# Mutational analysis of an antibody against a Pseudomonas antitoxin-domain protein

The target, a Pseudomonas protein containing an antitoxin Xre/MbcA/ParS toxin-binding domain, had this sequence: MQDSRALVLCFRVPFGCWSTDYRRYLLSREQILGFAKRVLGTRMLAESWLIRPAPALGGREPCSLISTHSGRALVENLLMRIEYGVYT

The starting binder, an antibody Fv, had these heavy and light variable domains: VH: QVQLVQSGAEVKKPGSSVKVSCKASGGTFSWSIIHWVRQAPGQGLEWMGIIYILFGSTYYNQRFKGRVTITADESTSTAYMELSSLRSEDTAVYYCARQLYRGTSLLGMAVWGQGTLVTVSS VL: DIVMTQTPLSLSVTPGQPASISCRSSQSVVDKDGDNALHWYLQKPGQSPQLLIYEVSNRFSGVPDRFSGSGSGTDFTLKISRVEAEDVGVYYCMQHVQPPLTFGQGTKLEIK

This is the structural model for those sequences.
Amino acid sequence: MQDSRALVLCFRVPFGCWSTDYRRYLLSREQILGFAKRVLGTRMLAESWLIRPAPALGGREPCSLISTHSGRALVENLLMRIEYGVYT
Amino acid sequence: QVQLVQSGAEVKKPGSSVKVSCKASGGTFSWSIIHWVRQAPGQGLEWMGIIYILFGSTYYNQRFKGRVTITADESTSTAYMELSSLRSEDTAVYYCARQLYRGTSLLGMAVWGQGTLVTVSS
Amino acid sequence: DIVMTQTPLSLSVTPGQPASISCRSSQSVVDKDGDNALHWYLQKPGQSPQLLIYEVSNRFSGVPDRFSGSGSGTDFTLKISRVEAEDVGVYYCMQHVQPPLTFGQGTKLEIK
Repeated sequence: MQDSRALVLCFRVPFGCWSTDYRRYLLSREQILGFAKRVLGTRMLAESWLIRPAPALGGREPCSLISTHSGRALVENLLMRIEYGVYT
Repeated sequence: QVQLVQSGAEVKKPGSSVKVSCKASGGTFSWSIIHWVRQAPGQGLEWMGIIYILFGSTYYNQRFKGRVTITADESTSTAYMELSSLRSEDTAVYYCARQLYRGTSLLGMAVWGQGTLVTVSS
Repeated sequence: DIVMTQTPLSLSVTPGQPASISCRSSQSVVDKDGDNALHWYLQKPGQSPQLLIYEVSNRFSGVPDRFSGSGSGTDFTLKISRVEAEDVGVYYCMQHVQPPLTFGQGTKLEIK
């Protein structure tokens, strides 16, 4: 099982590790991590953030939300708000 | 201008806790990223942790994990750092700092509070 | 943890003369994406740290052009072309590449 610890922590999506849905999830995950790294400061901080529950997400992890269009849009919107706030 | 104003100096006994406040004026507090850094007398700077206020998410330096709690109150534009189980070696000036970016460039901790001296003595 | 080592730890300089401070990291501070988040701070006597240089070589707003940064990988240098009295304080390098974020031990600059 590749990267099984990270997958176990975030693997609450309704599909198996080897499916096309899983591959799409991995792509979505990497895209969000790239954005989060730019906004949150480091890759490791972004990875930690991705798997930890956040109060702004109702106690859900960002990684559990990005498997859907609406969940990903929510996470991206919040990251954009932070990005605008850190420019000043 | 964005400013960070911290609470006043405190004297604490070993085994107790301290909670330092960091009030932001100007700017958009909810969208801020706040770091906490300490400096023991005559010593260098030590990073304690970070909060992403909009998410309410934190990350702590493992050296302090279990003793440090970083929180924020958006209604008062104030971040807090609480350090528990105080020891004499926790005597230090505690700083909050706001992270900034310019475009894709990471500026790091660009705006600092004035510092809060915490003295731990019996 | 990435250990940041500064040399010298103390520096005494005649006004108008150059100064150079070295910072070495125990591992690369260039991440997989090529980001190079090595920063320099100055702490003047009795003050909070202030940002001087971000991402190796970029001067923060209001920092005079006599300050310059350079380096890559694990070796970084802060230079002051002509030291002035207001430059007195302790200089810290800091890596913002991976947590915990870590500072060098500091280099105290004094005027002769």

In the starting model, heavy CDR-H2 lay against a largely hydrophobic patch that included target Trp49, Leu57, Leu78, Leu79 and Ile82. CDR-H3 reached target Arg38, Val39 and the C-terminal tail, while the light chain met target Lys37, Met44 and Leu45.

Antibody residues are labelled heavy or light and numbered sequentially along each chain. All structures and binding effects described here were predicted by computation, not measured in a laboratory. Each mutant was made from and compared with the current lead, initially the starting design.

## 1. Heavy F55Y

With heavy F55Y, predicted binding suffered severely. Heavy Phe55 had nestled among target Trp49, Ala54, Leu57, Leu78, Leu79 and Ile82, sharing a backbone hydrogen bond with target Ala56. The mutant could not be placed reliably. Tyrosine adds only a hydroxyl, so this greasy pocket probably lacked either room or a polar partner for it.

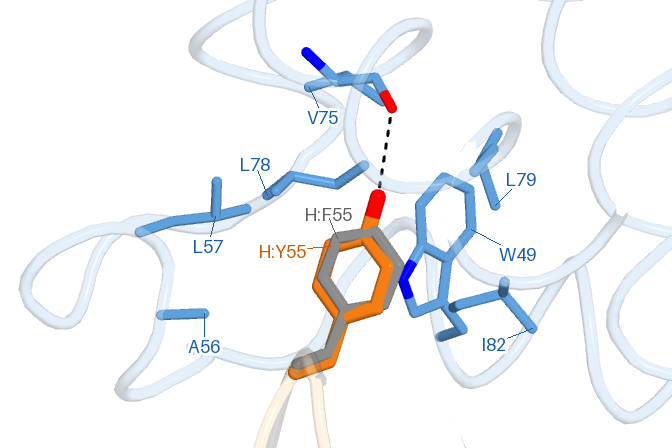
Heavy F55Y is shown with the old side chain gray, the new one orange, and target residues including Trp49, Leu57 and Leu78 blue. Dashes in these pictures mark polar contacts in a single prediction; the text goes by what most predictions agree on, which may be fewer bonds.

## 2. Heavy F55V

Relative to the current lead, heavy F55V was predicted to bind far worse. No dependable model of the complex emerged. Valine is hydrophobic but short and branched, and presumably could not reach the pocket walls that the phenyl ring had touched.

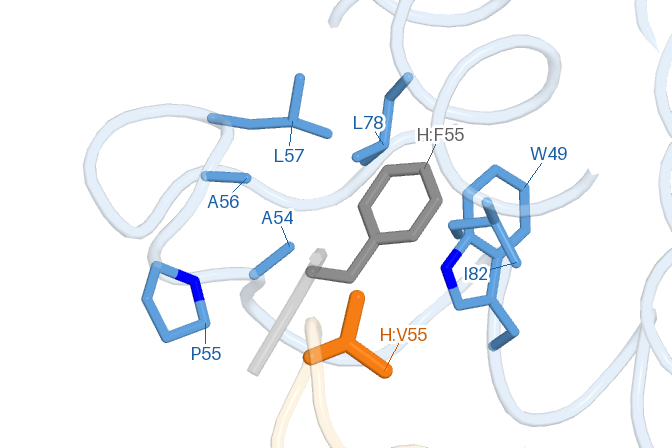
Heavy F55V is shown with target Trp49, Ala54, Leu57, Leu78 and Ile82.

## 3. Heavy Y59R

When binding was computed for heavy Y59R, the result was a large loss. Heavy Tyr59 had rested against target Leu45 and Ser48, whereas the mutant's position on the target was uncertain. A flexible, charged arginine was probably a poor substitute for a flat ring on this helix.

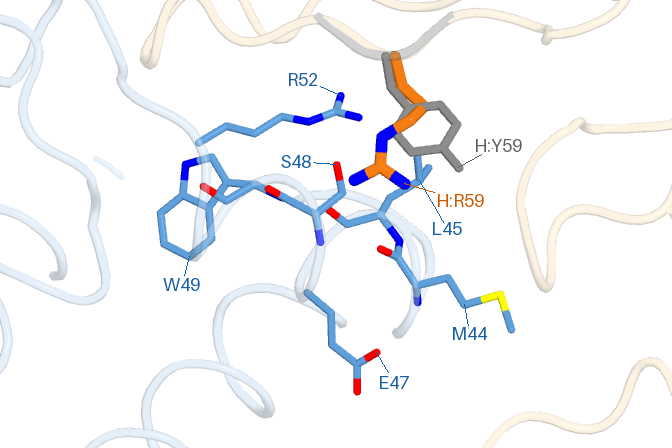
Heavy Y59R is overlaid on the earlier design's pose, beside target Leu45, Ser48, Trp49 and Arg52.

## 4. Heavy I50V

The predicted consequence of heavy I50V was weaker binding. Heavy Ile50 had touched target Leu45. Removing one methyl group may have loosened that fit, although the mutant's pose was too uncertain to confirm it.

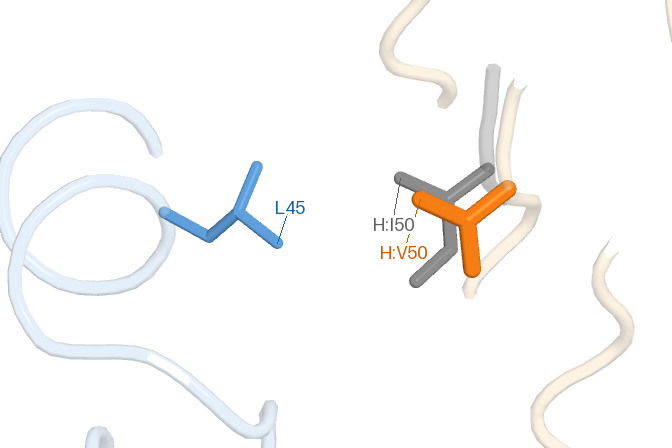
Heavy I50V is shown with target Leu45.

## 5. Heavy L100Y

For heavy L100Y, the computed binding outlook was strongly positive. Leucine had only grazed target Val86, but tyrosine lay against both Val86 and Thr88 of the target. Heavy Tyr101 gained a backbone hydrogen bond with target Thr88, heavy Trp31 reached target Tyr84, and heavy Ile33 reached target Val86, although heavy Gly103 lost its bond to target Tyr87.

A flat ring here apparently helped to seat the target's C-terminal end against the heavy chain. This mutant became the current lead.

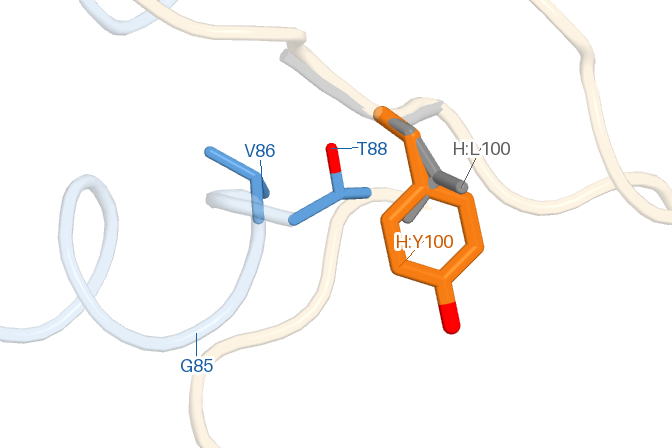
Heavy L100Y is shown with target Gly85, Val86 and Thr88.

## 6. Heavy L106Q

The modelled outcome of heavy L106Q for engagement of the target was a loss. Both side chains merely brushed target Gly41, so the direct contacts did not explain it. Heavy Tyr101, however, lost its backbone hydrogen bonding with target Thr88, suggesting an indirect effect on the shape of CDR-H3.

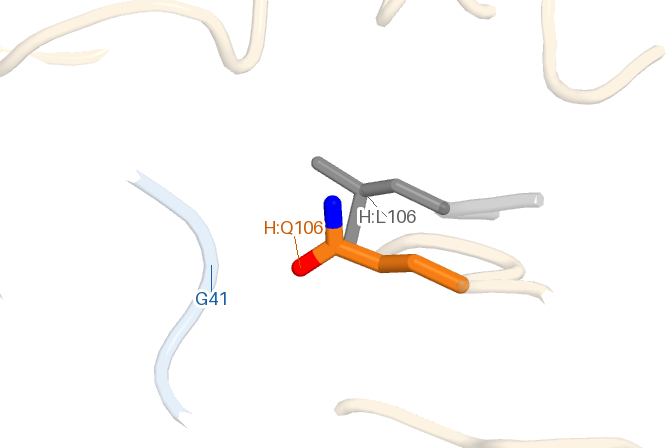
Heavy L106Q is shown with target Gly41.

## 7. Light D33R

With light D33R, predicted binding fell sharply. Light Asp33 had formed a salt bridge with target Lys37, as had light Asp31 and Asp35. The mutant gave no trustworthy pose. Reversing the charge probably turned attraction to the lysine into repulsion.

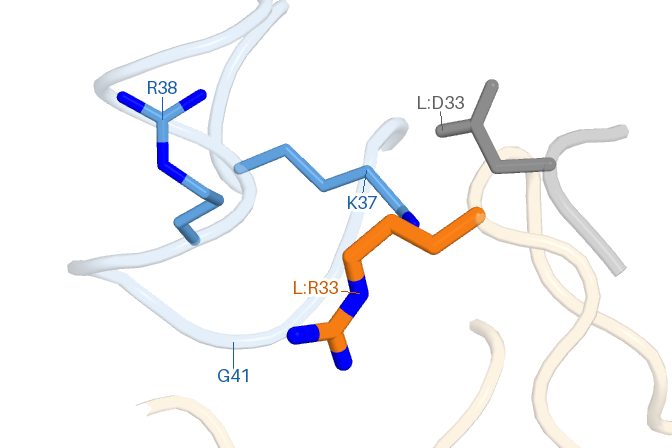
Light D33R is overlaid on the earlier design's pose, beside target Lys37, Arg38 and Gly41.

## 8. Heavy T58A

Relative to the current lead, heavy T58A was expected to bind better. Both residues hydrogen-bonded to target Arg52 through their own backbone, so the threonine side chain was not needed for that bond. Next door, heavy Tyr59 gained contact with target Trp49 and a hydrogen bond to its backbone. The smaller alanine may have let its neighbour settle closer. The mutation was carried forward with heavy L100Y.

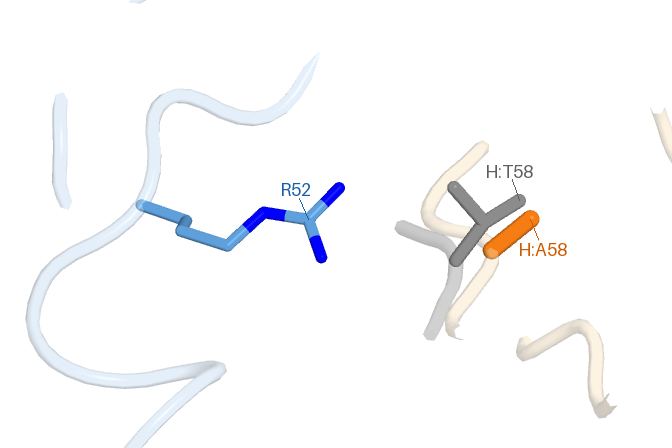
Heavy T58A is shown with target Arg52.

## 9. Heavy Y101H

When binding was computed for heavy Y101H, the result was a gain over the current lead. Tyrosine had contacted target Arg38, Val39, Val86 and Tyr87 and hydrogen-bonded to the target backbone at Arg38, Val39 and Gly41. Histidine kept the bond to target Arg38, the packing against target Val39 and Val86, and the backbone pairing with target Val86 and Thr88.

Meanwhile, heavy Gln99 gained a hydrogen bond to the backbone of target Leu40 and heavy Leu106 closed onto target Gly41, though heavy Trp31 left target Gly85. The smaller ring perhaps improved the fit of the whole loop. The mutation joined the current lead.

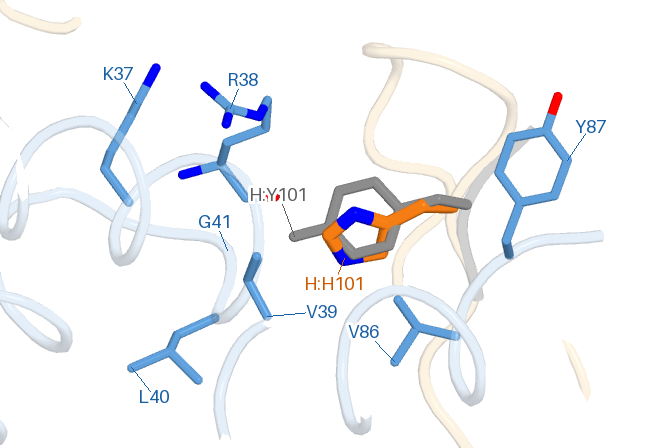
Heavy Y101H is shown with target Arg38, Val39, Gly41, Val86 and Tyr87.

## 10. Heavy Y52S

The predicted consequence of heavy Y52S was much weaker binding. Heavy Tyr52 had both leaned on target Leu40 and hydrogen-bonded to its backbone, whereas serine scarcely reached target Leu40 or Ile82. Nearby contacts shifted too, with heavy Ile33 trading target Val86 for Val39 and heavy Leu54 losing target Arg81. A hydroxyl was apparently of little use without the ring that positioned it.

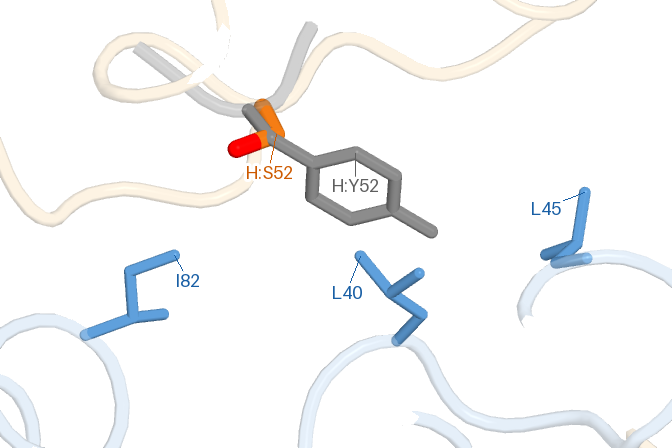
Heavy Y52S is shown with target Leu40, Leu45 and Ile82.

## 11. Heavy Q99I

For heavy Q99I, the computed binding outlook was strongly negative. Glutamine had hydrogen-bonded to the backbone of target Leu40, but isoleucine, with no polar side-chain group, only skimmed target Val86. Heavy Trp31, Ile33 and Ile50 also lost their respective contacts with target Tyr84, Val86 and Leu45, and new contacts elsewhere did not appear to compensate. The amide probably helped to align the interface.

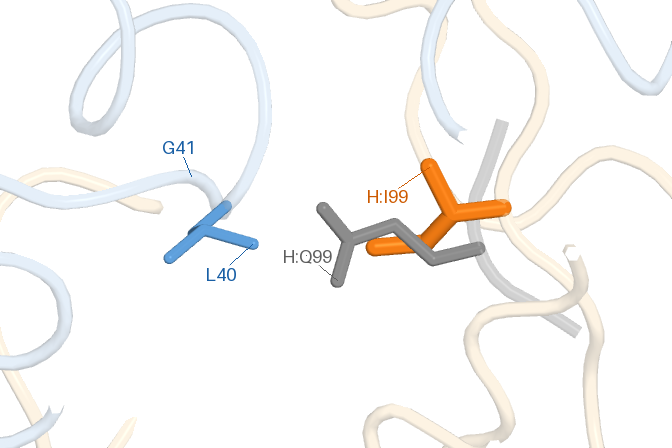
Heavy Q99I is shown with target Leu40 and Gly41.

## 12. Heavy L54E

The modelled outcome of heavy L54E for binding was essentially no change. Like leucine, glutamate lay along target Leu78, Arg81 and Ile82, and it added a salt bridge to that arginine. The cost of placing a charge beside hydrophobic residues may have cancelled the attraction. The current lead kept leucine.

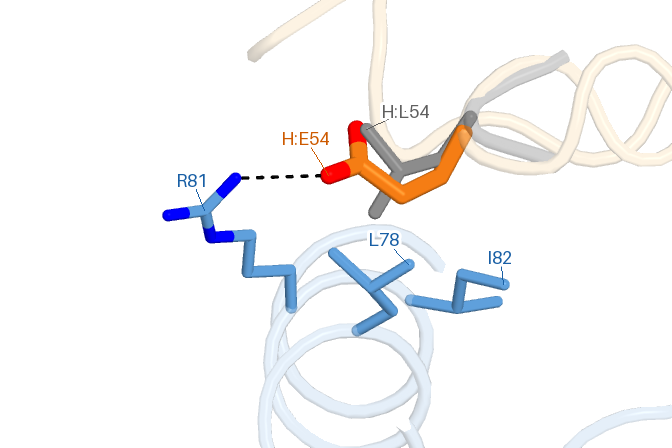
Heavy L54E is shown with target Leu78, Arg81 and Ile82.

## 13. Heavy F55T

With heavy F55T, predicted binding suffered greatly. The complex could not be modelled with confidence. Threonine, small and partly polar, was presumably unable to fill the space between target Trp49 and the surrounding leucines. Together with the tyrosine and valine mutants, it suggested that this pocket needed both bulk and a nonpolar surface.

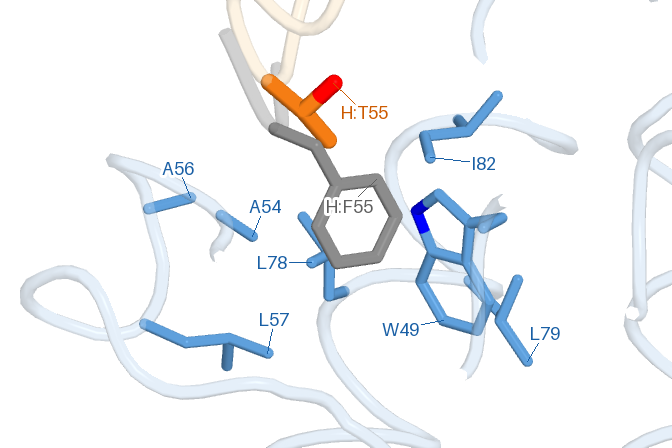
Heavy F55T is shown with target Trp49, Leu57, Leu78, Leu79 and Ile82.

## 14. Heavy Y100H

Relative to the current lead, heavy Y100H was predicted to bind about equally well. Histidine stayed against target Thr88 but gave up target Val86. Heavy Trp31 regained target Gly85, while heavy His101 lost its packing against target Val39. A ring reaching target Thr88 may thus have been what set both residues apart from the original leucine. Tyrosine was retained.

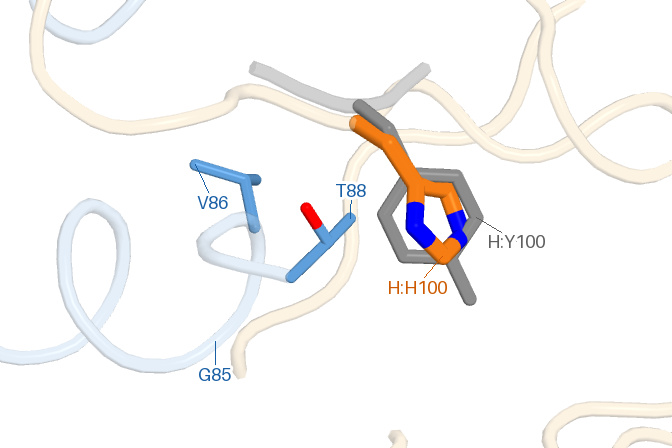
Heavy Y100H is shown with target Gly85, Val86 and Thr88.

## 15. Heavy G56R

When binding was computed for heavy G56R, the result was a loss. Glycine had made only glancing contact with target Pro55. Arginine pressed against that proline, but heavy Phe55 lost contact with target Ala54. The added bulk, or the loss of glycine's backbone freedom, may have disturbed the neighbouring ring in its pocket.

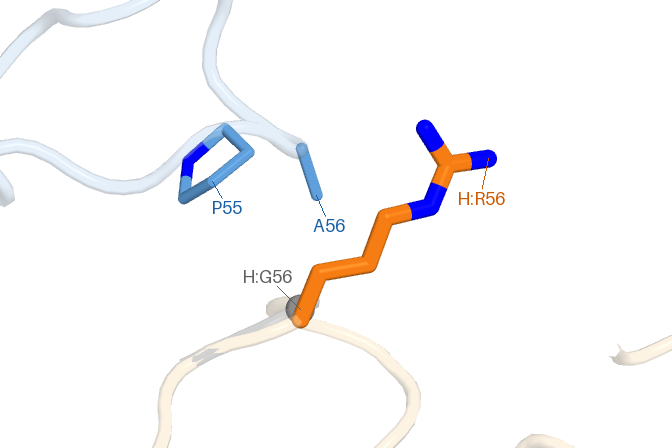
Heavy G56R is shown with target Pro55 and Ala56.

## 16. Heavy L54S

The predicted consequence of heavy L54S was that binding worsened. Serine still touched target Ile82 but no longer reached target Leu78 or Arg81, and heavy Ile50 parted from target Leu45. Since glutamate had been tolerated, side-chain length probably mattered more here than strict hydrophobicity.

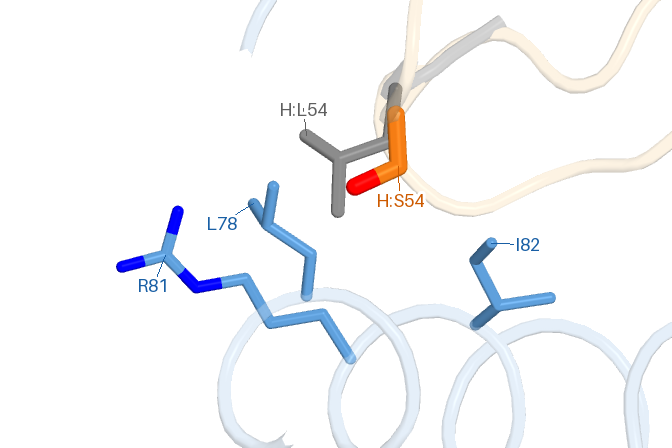
Heavy L54S is shown with target Leu78, Arg81 and Ile82.

## The final design and the target's preferences

The best design combined heavy T58A, L100Y and Y101H. It had a confidently modelled interface and was predicted to bind far better than the starting antibody.

Its sequence was: VH: QVQLVQSGAEVKKPGSSVKVSCKASGGTFSWSIIHWVRQAPGQGLEWMGIIYILFGSAYYNQRFKGRVTITADESTSTAYMELSSLRSEDTAVYYCARQYHRGTSLLGMAVWGQGTLVTVSS VL: DIVMTQTPLSLSVTPGQPASISCRSSQSVVDKDGDNALHWYLQKPGQSPQLLIYEVSNRFSGVPDRFSGSGSGTDFTLKISRVEAEDVGVYYCMQHVQPPLTFGQGTKLEIK

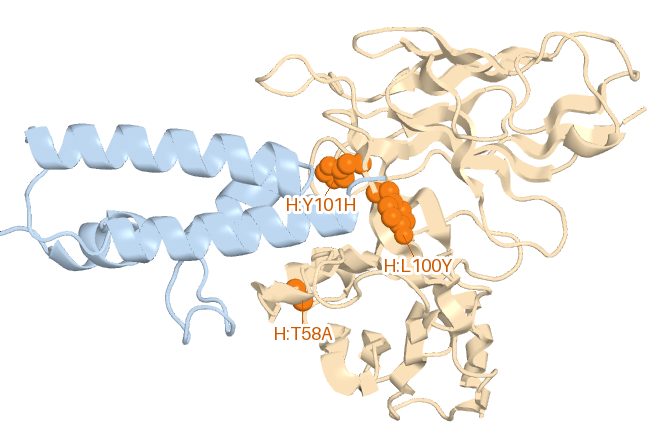
The final complex is shown with the target pale blue, the antibody pale orange, and the side chains introduced by heavy T58A, L100Y and Y101H as orange spheres.

At the target's hydrophobic pocket, the predictions favored phenylalanine at heavy 55, flanked by glycine at heavy 56 and a side chain at heavy 54 long enough to reach target Leu78 and Arg81. Around target Leu40 and Leu45, they favored isoleucine at heavy 50 and tyrosines at heavy 52 and 59, with a small alanine at heavy 58.

In CDR-H3, they favored glutamine at heavy 99 and histidine at heavy 101 for hydrogen bonding to the target backbone, a flat ring at heavy 100 against the target's tail, and leucine over glutamine at heavy 106. On the light chain, they favored keeping Asp33 in the acidic cluster around target Lys37.

The changes to avoid, by these predictions, were shortening the side chains that packed at heavy 50, 52, 54 and 55, putting a hydroxyl in the phenylalanine pocket, removing the amide at heavy 99, and introducing arginine at heavy 56, heavy 59 or light 33.